# Fitting a helical minibinder to a nematode globin

The site on this globin domain-containing protein from Rhabditida poses a problem of mixed chemistry. Methionines and aromatic rings offer greasy surface, but they lie among charged and polar side chains and beside a loop with exposed backbone. A binder has to cover the nonpolar parts without burying polar groups unpaired.

Target sequence: MVVNTDLLKKHASQYKMGRDTAAEYHKQLFTLHPDLAEPYGAEDIDPDSLVRSQKFMMYGSSELQYFFRLPTVFGDDRQWRSALGSFKEHYDDVGFPLEKFNKVTDAFLAAMAKNAGGVTPEQKKGWEELLSKAYADMKSWGWY

Starting binder, 65 residues: MFELSDEEFDRLYDKAKEIIKFLSKYFTSEEITDFLFEIAEKLSDPEAKYVIPLLLFVNAALANQ

Co-folded model of the target and the binder:
């Protein structure tokens, strides 16, 4: 698998992180996959209201930055496993089922499309391949 | 553990900004991010699990200004 990590690192650096954008990933996630709101205690919350949530400002910033870290460590097996391990620890604390990690990519790309200057086909393919590798590796390690 | 009053959150946010602005005199935003992730991996203290994400958020937000 060939992933253009320099393209993905640059794309991640374009995300306009702020109080009004930090929750966008979870807004998209719960809109596209309403069943994934339950682990966050948000199954009865309008996704459009998350921008005003202290909780999702914090979760959103953290989870987006875990995604952004992945292309920076891809190619170093020890750092790759360590970065995914930290991501998994966060999900365990939330109660997010790791076997559902294959469901996050469309929500992540929607957040990037809105707040990182759009998503080109090459960027989309790169993120999809990277996150699919992450999902497969976590399975091969027995984490889910 | 993310259930702070608005006043408590604003105080922590302002302190986090002071810390990040100080570190930014000596380190890039990317170096600060790497450092904060390294700390988060080594700490399991509940307060660190709240404070480190706040510092990460503030660092990312200030980098956009």

Every structure and binding outcome here is a computed prediction, and none comes from an experiment. Each mutant is made from the running best and compared with it, and its swaps are kept only if it takes that place.

## 1. A60G

A60G is predicted to be harmful. The binder's A60, in helix 3, rests against target M17, and with glycine there is no reliable model of the complex. Losing the methyl probably costs both packing and helix stability.

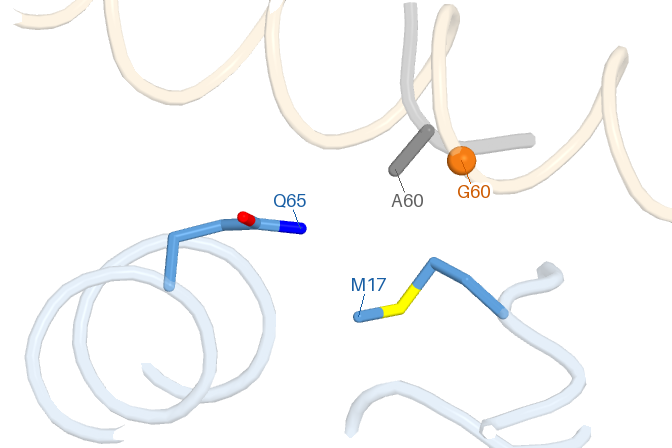
A60G near target M17 and Q65, with the old side chain gray, the new one orange and target residues blue. Dashes in these pictures mark polar contacts in a single prediction; the text counts only contacts that most of the models share.

## 2. N64F

N64F leaves predicted affinity about the same. Near the end of helix 3, asparagine lies against target K16 and M17 and hydrogen-bonds to the M17 backbone. Phenylalanine gives up that bond and leans on Y15 and K16, apparently an even trade.

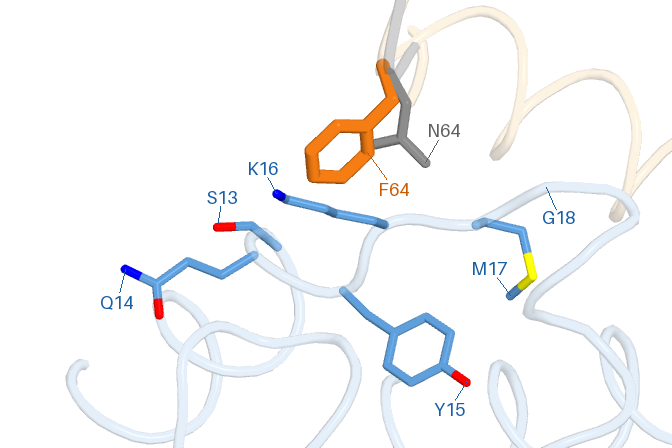
N64F beside target residues S13 through G18.

## 3. E41Q

E41Q is predicted to be harmless. In helix 2, glutamate forms a salt bridge with target R69 and both hydrogen-bonds to and packs against S86. Glutamine keeps only the hydrogen bond, suggesting that the charge pair contributes little.

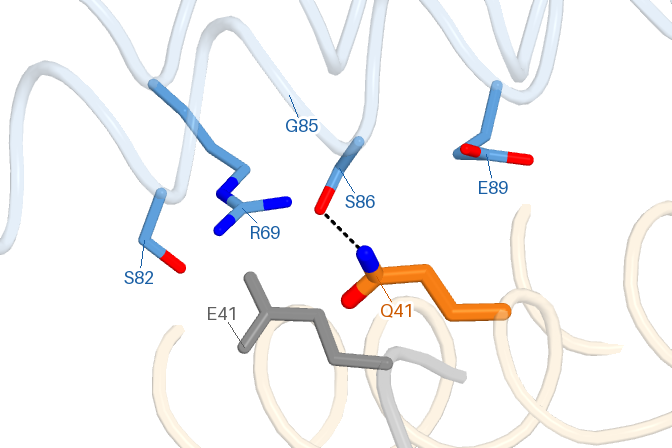
E41Q with target R69, S82, S86 and E89.

## 4. E41L/A61P

With E41L/A61P, predicted affinity decreases, and the binder finds no convincing pose. Leucine cannot make the polar contacts to target R69 and S86, while proline replaces a helix 3 alanine that grazes target M17 and G18. Proline disrupts helical hydrogen bonding and is the likelier cause, though neither swap is tested alone.

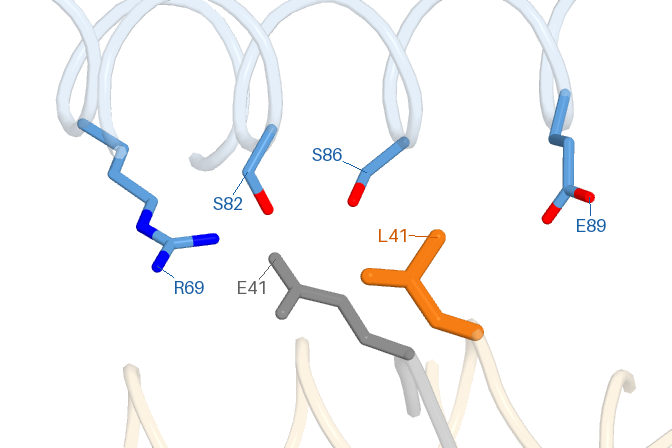
E41L among target R69, S82, S86 and E89.

## 5. D6E/L54K/F57R

D6E/L54K/F57R sharply decreases predicted affinity, leaving no dependable complex. The binder's D6 only brushes target Q54, but L54 covers target M58, and F57 nestles among target M17, G18, R19, A22, M57 and S61. Putting positive charges into this largely nonpolar contact, close to R19, plausibly explains the loss.

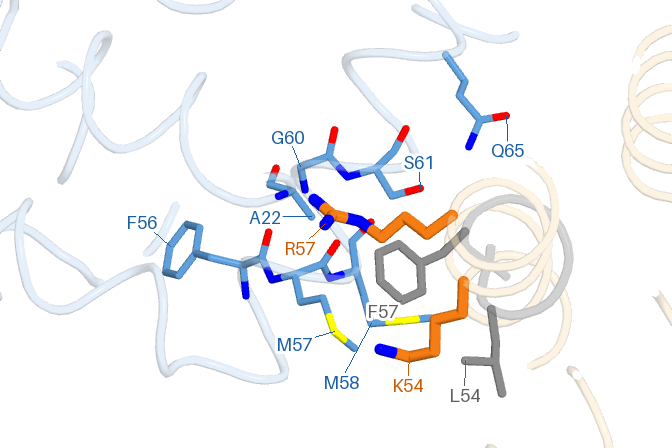
F57R and L54K laid onto the earlier pose, near target A22, M57, M58 and S61.

## 6. E41W

Predicted affinity hardly moves with E41W. Tryptophan abandons target R69 and S86 to lie against E89, and the binder's Y50 picks up packing on target M58. Position 41 seems to have room for very different chemistry.

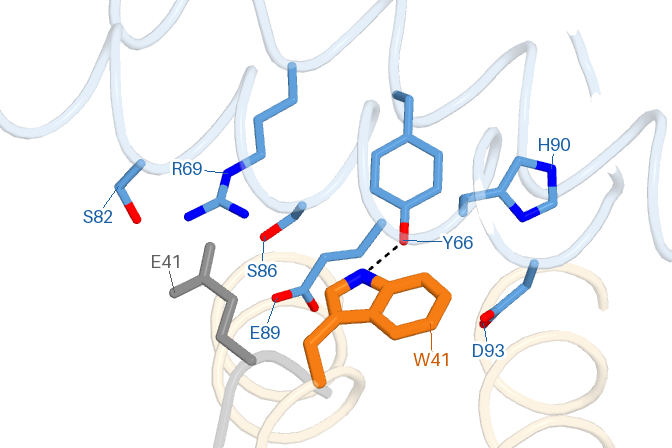
E41W with target R69, S86, E89 and their neighbors.

## 7. L4A/F9L

L4A/F9L is predicted to be very harmful, and no trustworthy pose remains. The binder's L4, in the opening loop, skims target Q54, while F9 in helix 1 presses against target Q54 and M57. Leucine may be too small to replace the ring, although trimming L4 could also matter.

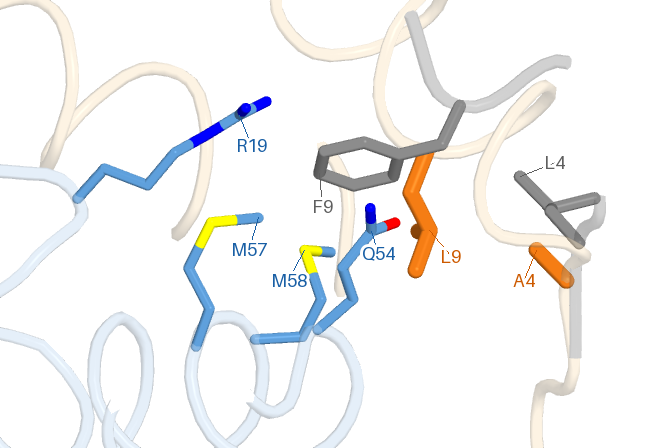
F9L and L4A near target R19, Q54, M57 and M58.

## 8. D10E

D10E increases predicted affinity and becomes the running best. Aspartate in helix 1 scarcely reaches target R19, whereas glutamate forms a salt bridge with it. The extra methylene seems to bring the same charge within range.

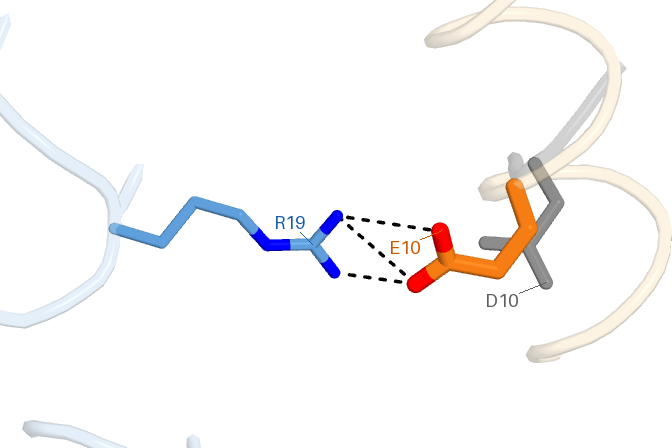
D10E beside target R19.

## 9. F2Y

F2Y is predicted to be helpful and is kept. This loop position touches target M58 in the starting model, but in the running best neither phenylalanine nor tyrosine holds a steady contact. The contacts do not explain the gain.

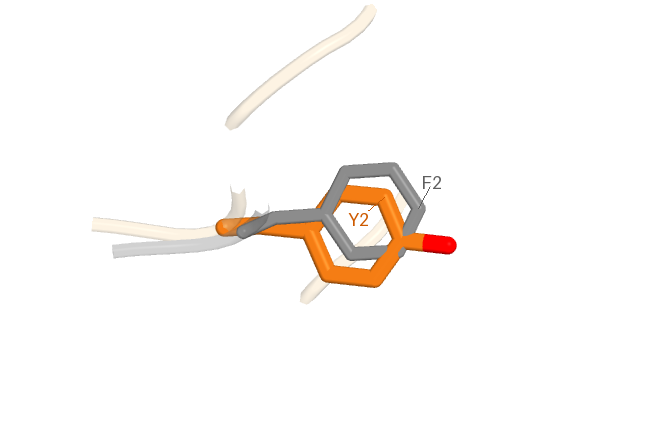
F2Y, with no target residue close enough to be drawn.

## 10. A61V/N64S

Predicted affinity increases with A61V/N64S, and both swaps carry forward. Valine packs against target M17 and G18, which alanine only grazes. Serine retains asparagine's contact with K16 and its hydrogen bond to the M17 backbone, and adds one to the Y15 backbone. Helix 3 appears to fit the target loop more closely, though the credit cannot be divided.

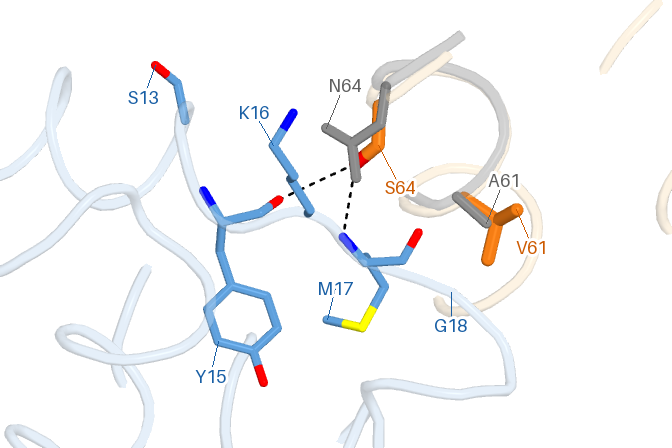
N64S and A61V along target Y15, K16, M17 and G18.

## 11. A40H/P53K/L56R

A40H/P53K/L56R is predicted to be helpful and takes over as the running best. In helix 2, histidine brushes target Y66, where alanine has no steady contact. In helix 3, K53 touches target M58 and S62 as lightly as proline does, and R56 adds packing on target Q65 while preserving the backbone hydrogen bond to it. The binder's K49 loses its salt bridge with target D93. Better packing or a steadier helix without proline could be responsible.

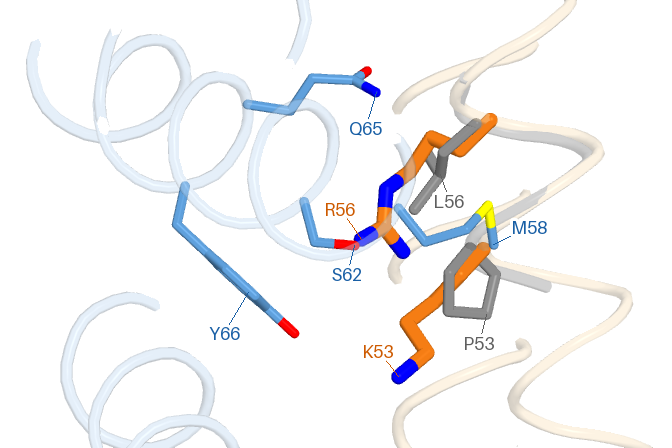
L56R and P53K near target M58, S62, Q65 and Y66.

## 12. A60V

A60V makes no real difference to predicted affinity. Valine still meets target M17 and also reaches Q65, but the binder's R56 stops packing on Q65. One contact may simply replace the other.

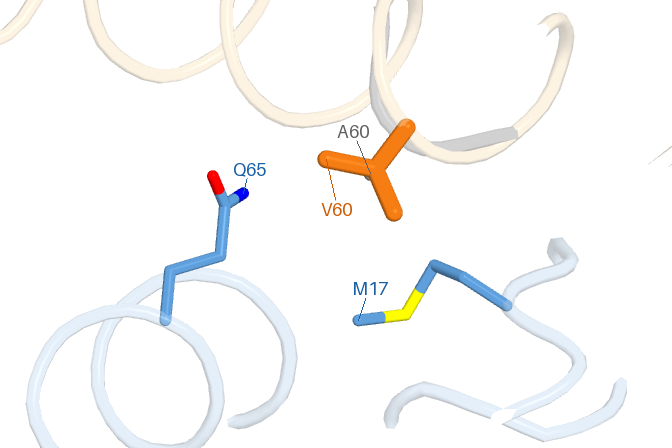
A60V with target M17 and Q65.

## 13. F9E/Y13W

Predicted affinity decreases steeply with F9E/Y13W, and the complex cannot be modelled with confidence. The binder's F9 now covers target Q54, M57 and M58, and Y13, a turn along helix 1, lies against target R19. A carboxylate is a poor partner for methionines, though the bulkier tryptophan may contribute too.

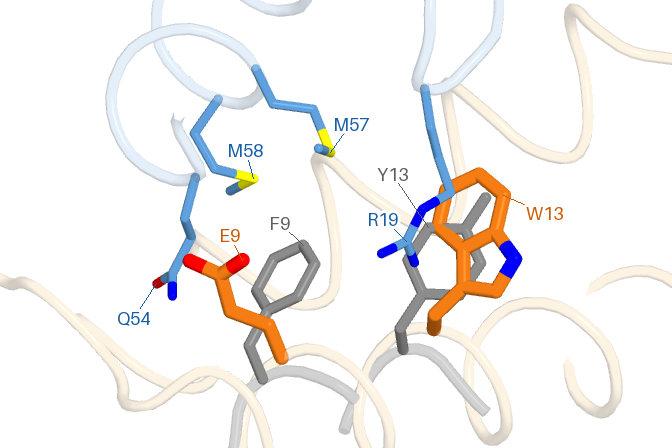
F9E and Y13W laid onto the earlier pose, near target R19, Q54, M57 and M58.

## 14. E41D/R56L

E41D/R56L is predicted to be harmless. Aspartate keeps the polar bonds to target R69 and S86, and leucine keeps the backbone bond to Q65, but both lose packing. Elsewhere, binder D6 and K53 gain hydrogen bonds to target Q54 and H90, respectively, and binder K49 pairs with target E89. Either these compensate, or arginine at 56 matters little.

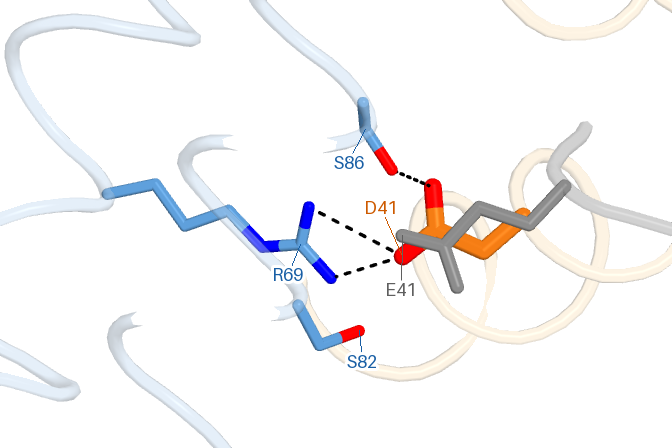
E41D with target R69, S82 and S86.

## 15. E41Q/V61A/S64E

E41Q/V61A/S64E brings a large decrease in predicted affinity, with no credible pose. E41Q is tolerated alone in an earlier background, which points toward the other swaps. Alanine shortens the side chain covering target M17 and G18, and glutamate cannot donate hydrogen bonds to the Y15 and M17 backbone as serine does. Since phenylalanine is tolerated at 64, charge against the loop may matter more than lost bonds.

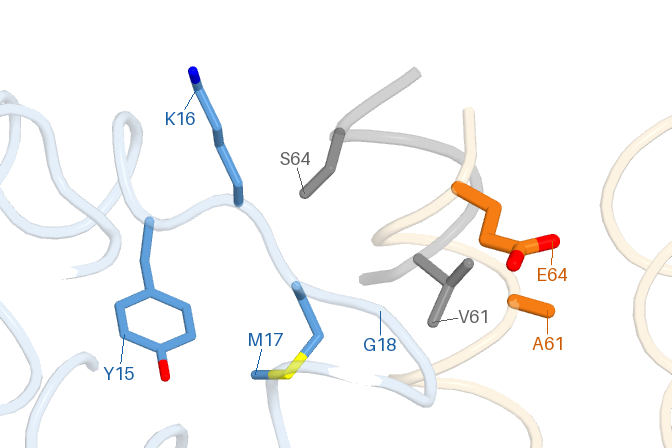
S64E and V61A laid onto the earlier pose, beside target Y15 through G18.

## 16. L54W

L54W is predicted to be harmful. Tryptophan sits on target M58 as leucine does, but binder F9 loses its contact with M58 and binder Y50 its hydrogen bond to target Q54. The salt bridge with target R69 passes from binder E41 to D34, and E41 gains a hydrogen bond to target S82. The large ring seems to nudge the whole binder out of position.

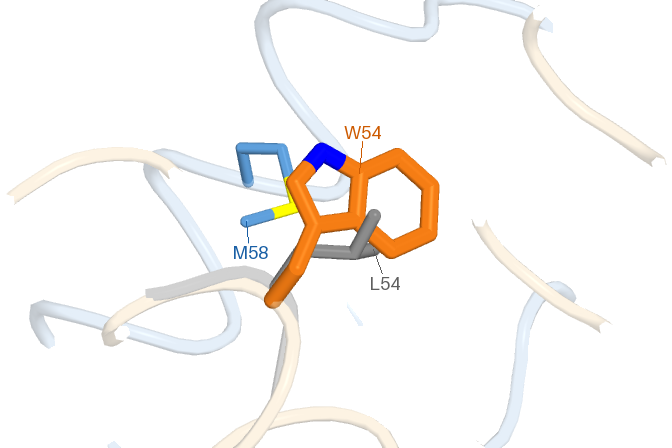
L54W against target M58.

## 17. A60M

With A60M, predicted affinity is essentially unchanged. Methionine extends beyond target M17 to Q65 and F68, while binder E41 loses its salt bridge with target R69. As with valine, there is room for more side chain but no apparent net benefit.

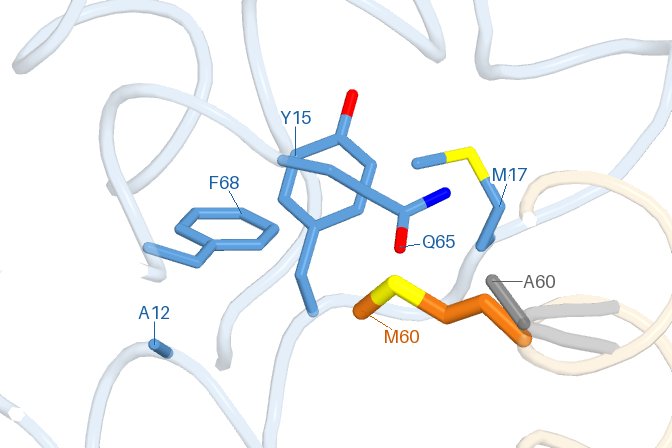
A60M among target A12, Y15, M17, Q65 and F68.

## 18. E3G/E41A/F57T

E3G/E41A/F57T decreases predicted affinity. Glycine drops a faint contact with target Q54 and K55, and alanine lets go of R69 and S86. Threonine hydrogen-bonds to and packs on target S61 but leaves the rest of the phenylalanine's pocket empty. Binder D34, K49 and K53 find polar partners in target R69, E89 and H90, while binder Y50 loses its bond to Q54 and R56 its packing on Q65. The vacated pocket is the most plausible cause, although F57T is not isolated.

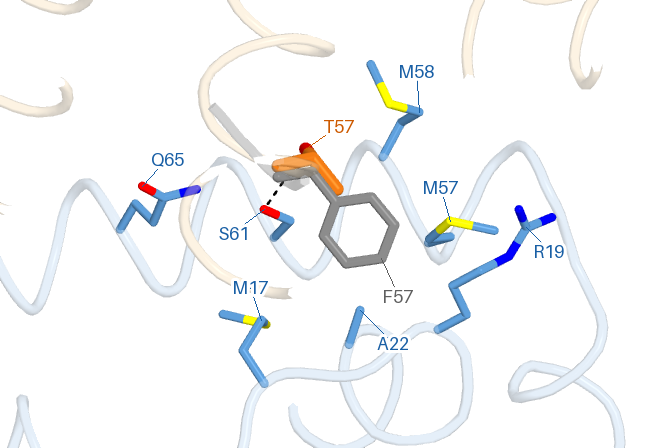
F57T among target M17, R19, A22, M57, M58, S61 and Q65.

## What this target wants

The best design overall is mutant 11, which carries F2Y/D10E/A40H/P53K/L56R/A61V/N64S. Its interface is modelled with confidence, and its predicted affinity is far higher than that of the start.

Final binder: MYELSDEEFERLYDKAKEIIKFLSKYFTSEEITDFLFEIHEKLSDPEAKYVIKLLRFVNAVLASQ

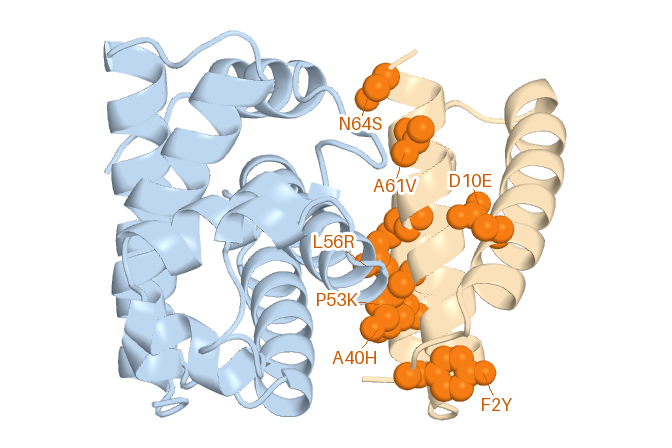
The final complex, with the target pale blue, the binder pale orange and side chains that differ from the start as orange spheres.

The predictions favor a nonpolar center over the target's M17, M57 and M58. On the binder, that means phenylalanines at 9 and 57, although they are only ever changed alongside other residues, and a leucine-sized side chain at 54. Binder Y50 supports this center at target Q54 and M58, and F37 covers target Q65, Y66 and R69, but neither is varied.

Around the center, the models favor glutamate at binder position 10 to reach target R19, and valine at 61 together with serine at 64 to fit the Y15 to G18 loop. Alanine suffices at 60, and position 41 accepts acidic, neutral polar or aromatic side chains. Tyrosine at 2 and the H40/K53/R56 combination are favored for less clear reasons.

The predictions argue against glycine at 60 and tryptophan at 54. Less directly, they disfavor charged or smaller residues in the nonpolar center, proline at 61 and an acid at 64.